Interviewer: A tryptophan lies among small hydrophobic side chains and arginines on the strands of our target, ribosomal protein L35Ae. A helical minibinder of 67 residues is modelled against it.

The target sequence: MATDRLYSKGRVLGYERAMRNQNPNTSLIQVEGVQTTKDAQFYLGKRIAYVYRAKREVNGSKIRVIWGRIARTHGTNGVVKARFRNNLPPKSFGASVRIVSSQGT

The starting binder: SEEEELQRARDLRTILLFVIRSMKEEKGEPLEWEETRRNLKYDGRKGGYPEDMIERVLEEIRKEYFQ

Modelled complex:
Amino acid sequence: MATDRLYSKGRVLGYERAMRNQNPNTSLIQVEGVQTTKDAQFYLGKRIAYVYRAKREVNGSKIRVIWGRIARTHGTNGVVKARFRNNLPPKSFGASVRIVSSQGT
Amino acid sequence: SEEEELQRARDLRTILLFVIRSMKEEKGEPLEWEETRRNLKYDGRKGGYPEDMIERVLEEIRKEYFQ
């Protein structure tokens, strides 16, 4: 976090649970360096991106992005719920995500 | 509003720069602009960003990082 333009990192923990099954539209994210719900509230509404390497090239690269937004806090240990535009694949569990924090709402 | 659009553009630029970093790790340096541009444009569209915003951000990146 050396500049005012740096992203924050998070780690995918898994899908939210709802009804009888997991809800793959919503993923639980541990925000690095955040250990309390109060500190996690800073991240509400911020955009989030899962950047990963796929097996096949698309448009000259294997690098892909799934975009999302942090919707609400979860629990007591700095975990947040994020809704992604496409469901995160299960291989994303344990992987890093990027939380972008330009100033504003 | 204009403030919201500025923030959306900053968010887009930040992530696309990270994508560029990831592409360099994938393919090595230097990256070719046209190939990179197509990938970044696709990524921006997946984020639901307006085409004119994507093009402005891409031109800023080209000027700053690809000349």
């Amino acid at each position: 976090m050396a500049t005012d333009r740096l992203y924050s990192k998070g780690r995918v923990l898994g899908y939210e649970r709802a009804m009888r099954n997991q809800n793959p539209n919503t993923s639980l994210i541990q925000v690095e360096g955040v250990q309390t719900t109060k500190d996690a509230q800073f991240y509400l509404g911020k955009r989030i991106a899962y950047v990963y390497r796929a097996k096949r090239e698309v448009n000259g690269s294997k690098i892909r992005v799934i975009w999302g937004r942090i919707a609400r806090t979860h629990g007591t240990n700095g975990v947040v719920k994020a809704r992604f535009r496409n469901n995160l694949p299960p291989k994303s569990f344990g992987a890093s995500v990027r939380i972008v924090s330009s100033q504003g709402t | 509003s204009e403030e919201e659009e500025l923030q959306r553009a900053r968010d887009l630029r930040t992530i696309l720069l990270f994508v560029i970093r990831s592409m360099k790790e994938e393919k090595g340096e230097p990256l070719e602009w046209e190939e990179t541009r197509r990938n970044l444009k696709y990524d921006g569209r997946k984020g639901g960003y307006p085409e004119d915003m994507i093009e402005r951000v891409l031109e800023e990146i080209r000027k700053e990082y690809f000349q």

How do they meet?

Designer: The binder's first helix lies across the target's Trp67, Ala49 and Val100, and its second runs beside Val65 and the loop around Asn59. All structures and binding effects here are computed, not measured. Each round alters the parent, the best design so far.

Interviewer: What does changing the binder's glycine 47 to methionine do?

Designer: Predicted binding is far weaker, so the parent stays. Gly47, in the second helix, just grazes the target's Trp67 and Arg85, and the variant has no reliable placement. There may be no room for a long side chain.

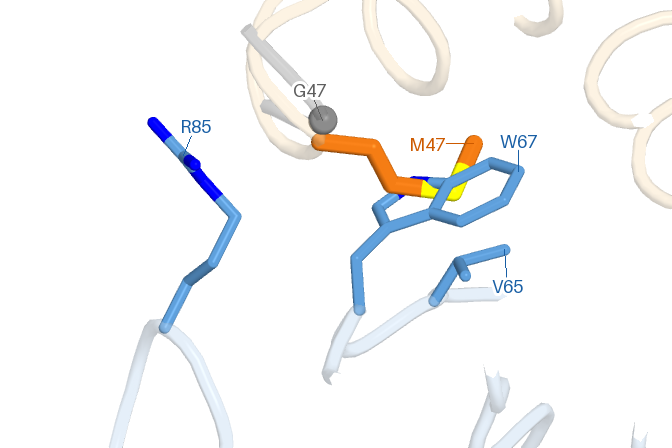
Glycine 47 to methionine, overlaid on the parent's pose near Val65, Trp67 and Arg85, with the old residue gray, the new orange and the target blue. Each close-up shows one of several predicted models, with close polar atoms joined by dashes; some don't hold up in repeat predictions, and the text doesn't count them.

Interviewer: And methionine 23 to tyrosine, in the first helix?

Designer: It is predicted to be very harmful and is dropped. Met23 rests against the target's Ser61 and Ile63, while the tyrosine variant finds no convincing pose. A rigid ring perhaps cannot fit where a flexible chain does.

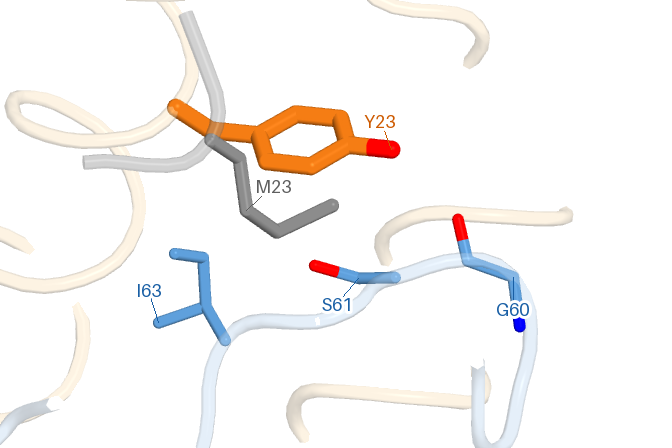
Methionine 23 to tyrosine, overlaid on the parent's pose near Gly60, Ser61 and Ile63.

Interviewer: What about aspartate 43 to asparagine, in the second helix?

Designer: That is predicted to bind better and becomes the parent. Asp43 touches the target's Val65 and makes a backbone hydrogen bond to Trp67. Asn43 keeps both, leans on Arg64, and hydrogen bonds to the backbone of Ile63 and Val65. An amide can donate hydrogen bonds where a carboxylate only accepts, which probably suits this strand edge. The binder's Asn39 also gains a bond to the Ile63 backbone.

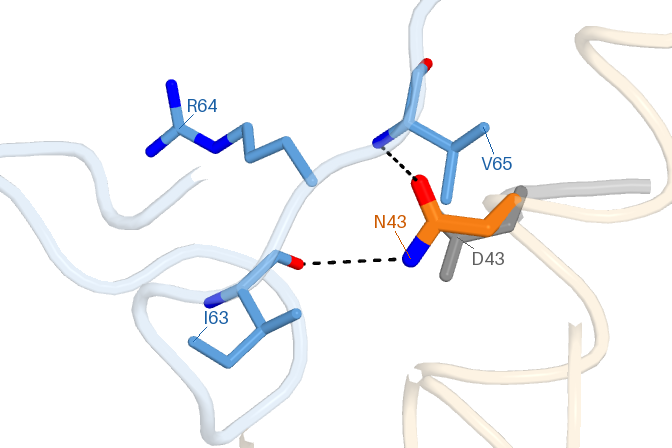
Aspartate 43 to asparagine, beside Ile63, Arg64 and Val65.

Interviewer: Suppose the first helix takes both arginine 8 to methionine and phenylalanine 18 to leucine.

Designer: We expect a stronger binder, and both carry forward. Met8 settles against the target's Ser102, which Arg8 only brushes, and removes a positive charge from an arginine-rich neighborhood. Leu18 keeps the phenylalanine's contact with the target's Arg98 but trades Val51 for Tyr7. Neither substitution can be credited alone.

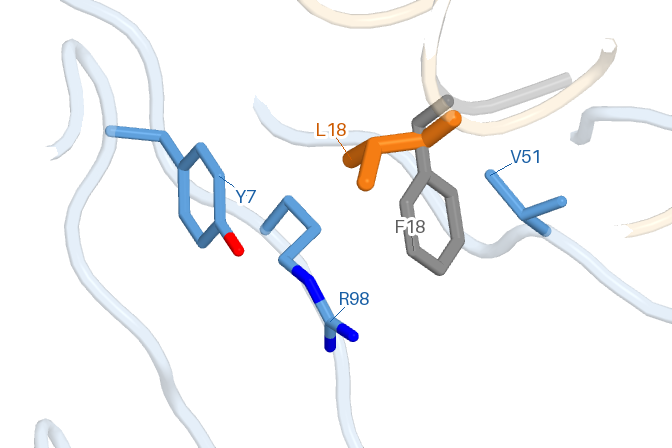
Phenylalanine 18 to leucine, with Tyr7, Val51 and Arg98.

Interviewer: How does asparagine 43 to histidine fare?

Designer: It is predicted to bind much worse, so Asn43 stays. Histidine keeps most contacts but loses the bond to the target's Val65 backbone, and the binder's Asn39 lets go of Ser61 and Ile63. The ring seemingly cannot match the amide's geometry.

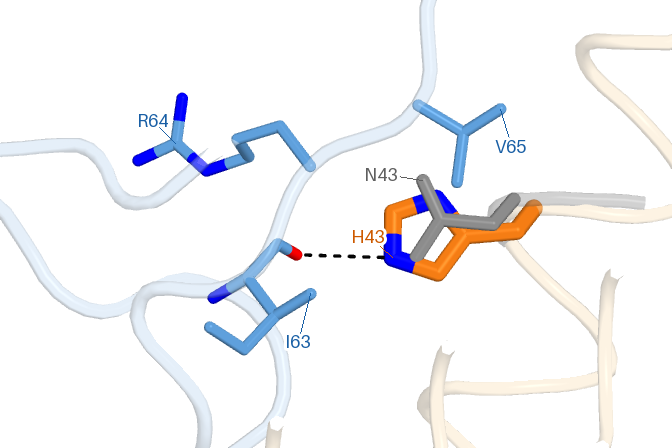
Asparagine 43 to histidine, beside Ile63, Arg64 and Val65.

Interviewer: In the first helix, what about aspartate 11 to tyrosine?

Designer: Predicted binding is about the same, and the parent stands. Asp11 touches the target's Val100 and hydrogen bonds to Ser101 and Ser102. Tyr11 gives up those bonds, lies against Arg47, Trp67 and Val100, and bonds to the backbone of Ala49 and Arg98. Gains and losses appear to cancel.

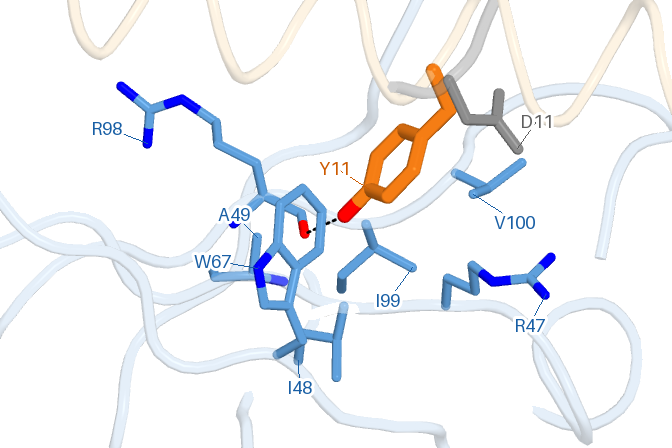
Aspartate 11 to tyrosine, among Arg47, Ala49, Trp67, Arg98 and Val100.

Interviewer: And aspartate 11 to phenylalanine?

Designer: This one is predicted to be helpful and joins the parent. In place of aspartate's polar contacts, the ring nestles among the target's Arg47, Ile48, Ala49, Trp67, Arg98, Ile99 and Val100. Arginine's hydrocarbon stem can line such a pocket. Tyrosine's hydroxyl may cost something to bury, or hold its ring in a poorer position.

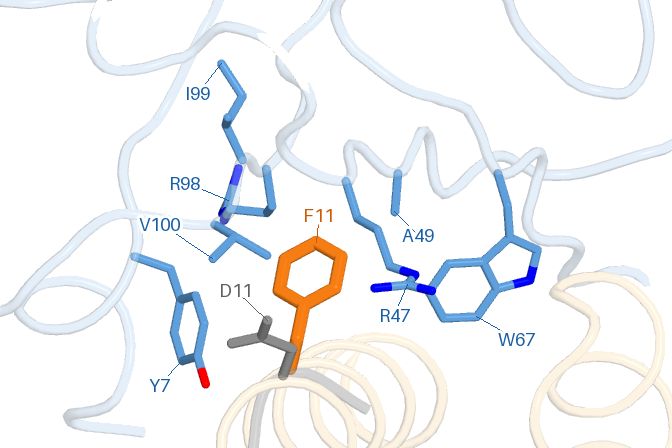
Aspartate 11 to phenylalanine, among Arg47, Ala49, Trp67, Arg98, Ile99 and Val100.

Interviewer: What if phenylalanine 11 to aspartate comes with asparagine 39 to histidine?

Designer: The pair is expected to make a weaker binder and is set aside. Of the pocket contacts, Asp11 retains only Val100. His39, in the second helix, preserves asparagine's bonds to the target's Val58 and Ile63 backbone and adds contact with the loop. Emptying the pocket is the likely cost, though histidine's own effect is unresolved.

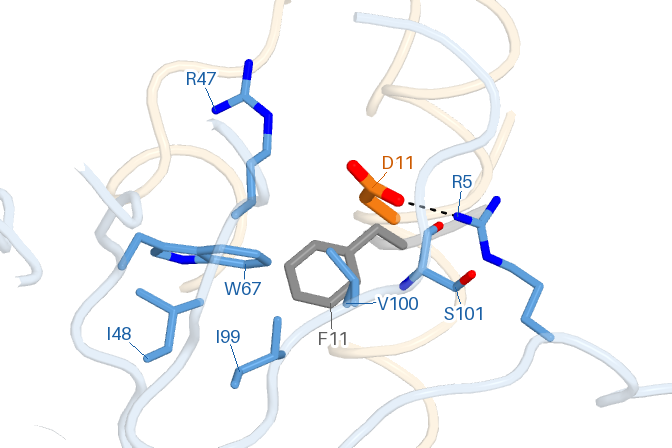
Phenylalanine 11 to aspartate, near Arg47, Ile48, Trp67, Ile99 and Val100.

Interviewer: Does arginine 10 to isoleucine matter?

Designer: It is predicted to be harmless, without benefit, so Arg10 remains. That first-helix residue has no lasting target contact, and isoleucine merely skims the target's Leu6.

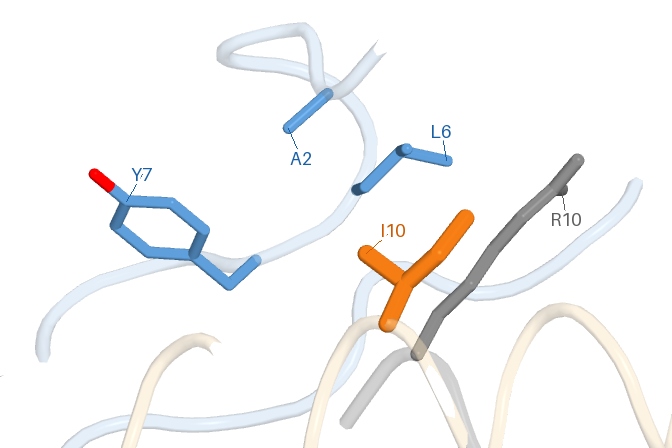
Arginine 10 to isoleucine, near Ala2, Leu6 and Tyr7.

Interviewer: How about leucine 18 to tyrosine?

Designer: Predicted binding hardly moves, and leucine stays. Leu18 now touches only the target's Arg98. Tyrosine adds Val51 and a hydrogen bond to Arg98, so extra contacts need not bring a gain.

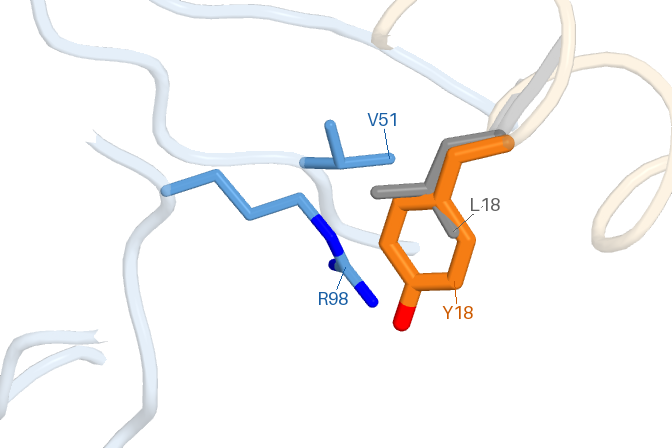
Leucine 18 to tyrosine, with Val51 and Arg98.

Interviewer: Take glutamate 26 to tyrosine together with tyrosine 65 to glutamine.

Designer: The variant is predicted to bind about as well, and neither is kept. Glu26, in the first helix, hydrogen bonds to the target's Ser61 and the Lys62 backbone, but sits near the like-charged Glu57. Tyr26 sheds that repulsion and the Ser61 bond while reaching Arg53 and Ile63, possibly an even trade. The binder's position 65, in the third helix, stays clear of the target either way.

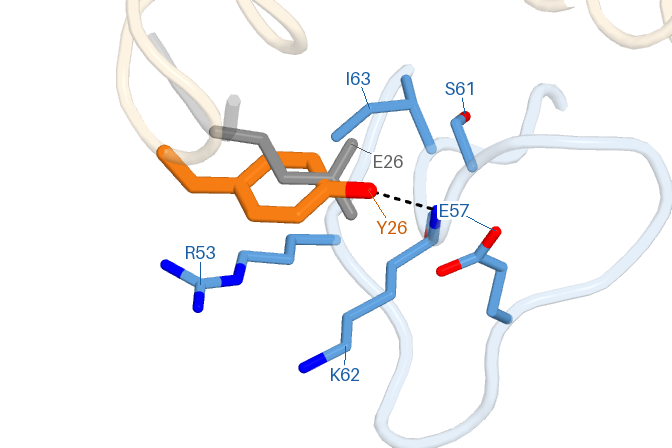
Glutamate 26 to tyrosine, among Arg53, Glu57, Ser61, Lys62 and Ile63.

Interviewer: What happens with asparagine 39 to aspartate?

Designer: It is predicted to bind worse and is rejected. Asn39 hydrogen bonds to the target's backbone at Val58 and Ile63, whereas aspartate makes only glancing contact. As at position 43, the backbone seems to need a donor.

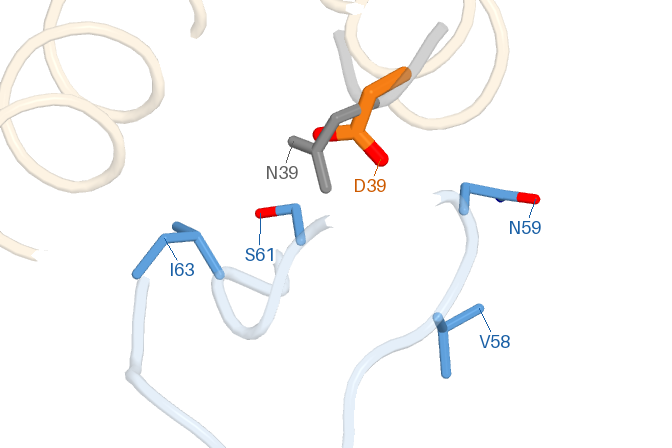
Asparagine 39 to aspartate, near Val58, Asn59, Ser61 and Ile63.

Interviewer: And glutamate 32 to aspartate?

Designer: The prediction is neutral, leaving the parent as it is. Neither side chain engages the target from this binder loop.

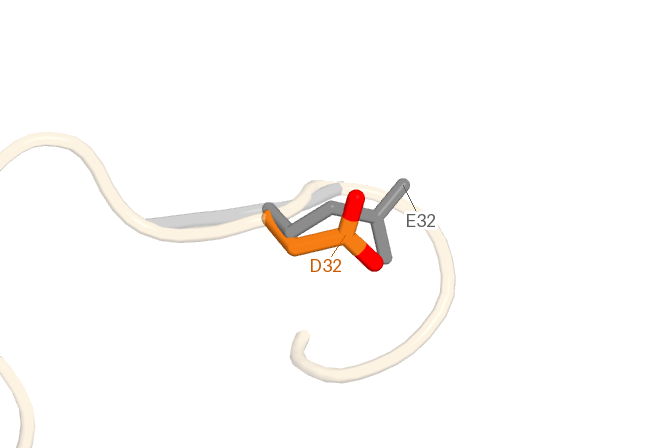
Glutamate 32 to aspartate, with no target residue close enough to draw.

Interviewer: What comes of asparagine 43 to leucine?

Designer: Predicted binding is weaker, so asparagine is retained. Leucine is similar in size and still touches the target's Val65, but loses Arg64 and the bonds to the Ile63 and Val65 backbone. Filling the space appears insufficient without the amide.

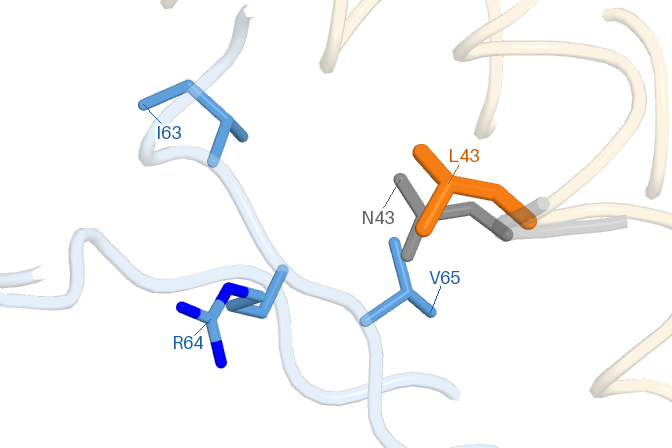
Asparagine 43 to leucine, beside Ile63, Arg64 and Val65.

Interviewer: What about glutamine 7 to asparagine, early in the first helix?

Designer: No real change is predicted, and Gln7 stays. The shorter amide exchanges contact with the target's Val100 for a hydrogen bond to Ser102.

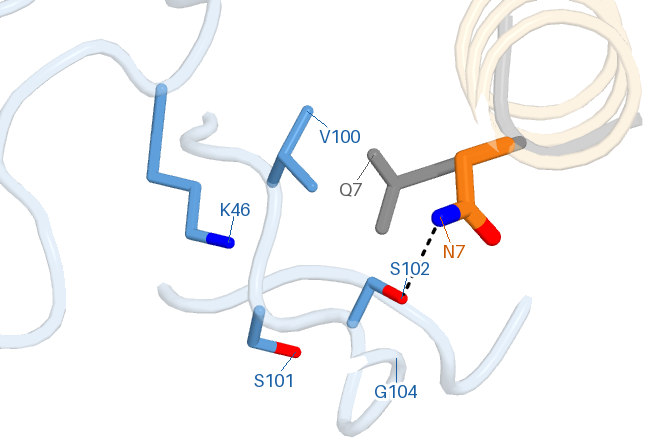
Glutamine 7 to asparagine, near Val100, Ser101 and Ser102.

Interviewer: And arginine 38 to lysine, in the second helix?

Designer: We expect an equally good binder, so it is not adopted. Lysine keeps the charge but loosens arginine's contact with the target's Asn59, which seems to matter little.

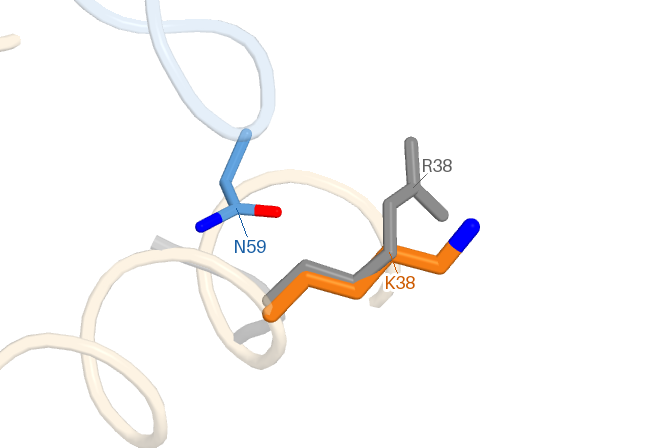
Arginine 38 to lysine, beside Asn59.

Interviewer: What does phenylalanine 11 to aspartate do alongside leucine 12 to phenylalanine?

Designer: Together they are predicted to be very harmful, and both are discarded. Asp11 hydrogen bonds to the target's Ser102 but leaves the pocket, keeping only Val100. Phe12 touches Trp67 just as leucine does. A neighboring ring apparently cannot replace Phe11, though its own effect is not isolated.

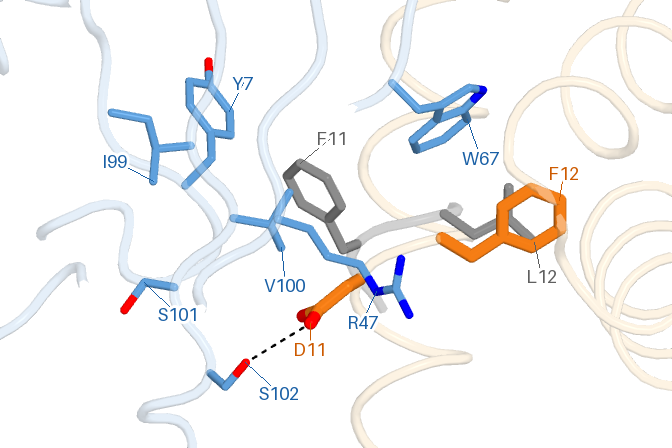
Phenylalanine 11 to aspartate, near Arg47, Trp67, Val100 and Ser102.

Interviewer: Which design comes out best?

Designer: The one carrying Met8, Phe11, Leu18 and Asn43. It is predicted to bind far better than the start, with a confidently modelled interface.

Its sequence: SEEEELQMARFLRTILLLVIRSMKEEKGEPLEWEETRRNLKYNGRKGGYPEDMIERVLEEIRKEYFQ

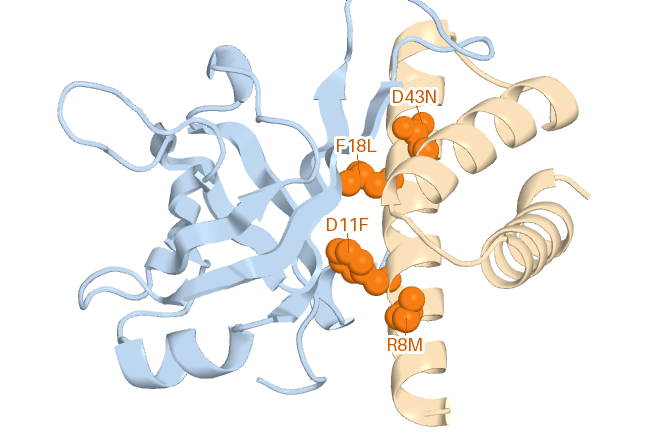
The final complex, with the target pale blue, the binder pale orange and the side chains that differ from the start as orange spheres.

Interviewer: So what does this target want from a binder?

Designer: The predictions favor phenylalanine at binder position 11, filling the pocket beside the target's Trp67, with Leu12 and Ile15 packed nearby. They also favor asparagines at 39 and 43, whose amides bond to the target's backbone at Val58, Ile63 and Val65. Met8 and Leu18 are supported only as a pair, while binder positions 7, 10, 32 and 38 tolerate the substitutions tried. Avoid aspartate at 11, 39 or 43, and histidine or leucine at 43. Keep the binder's Met23 rather than a tyrosine ring, and its Gly47 rather than a long side chain.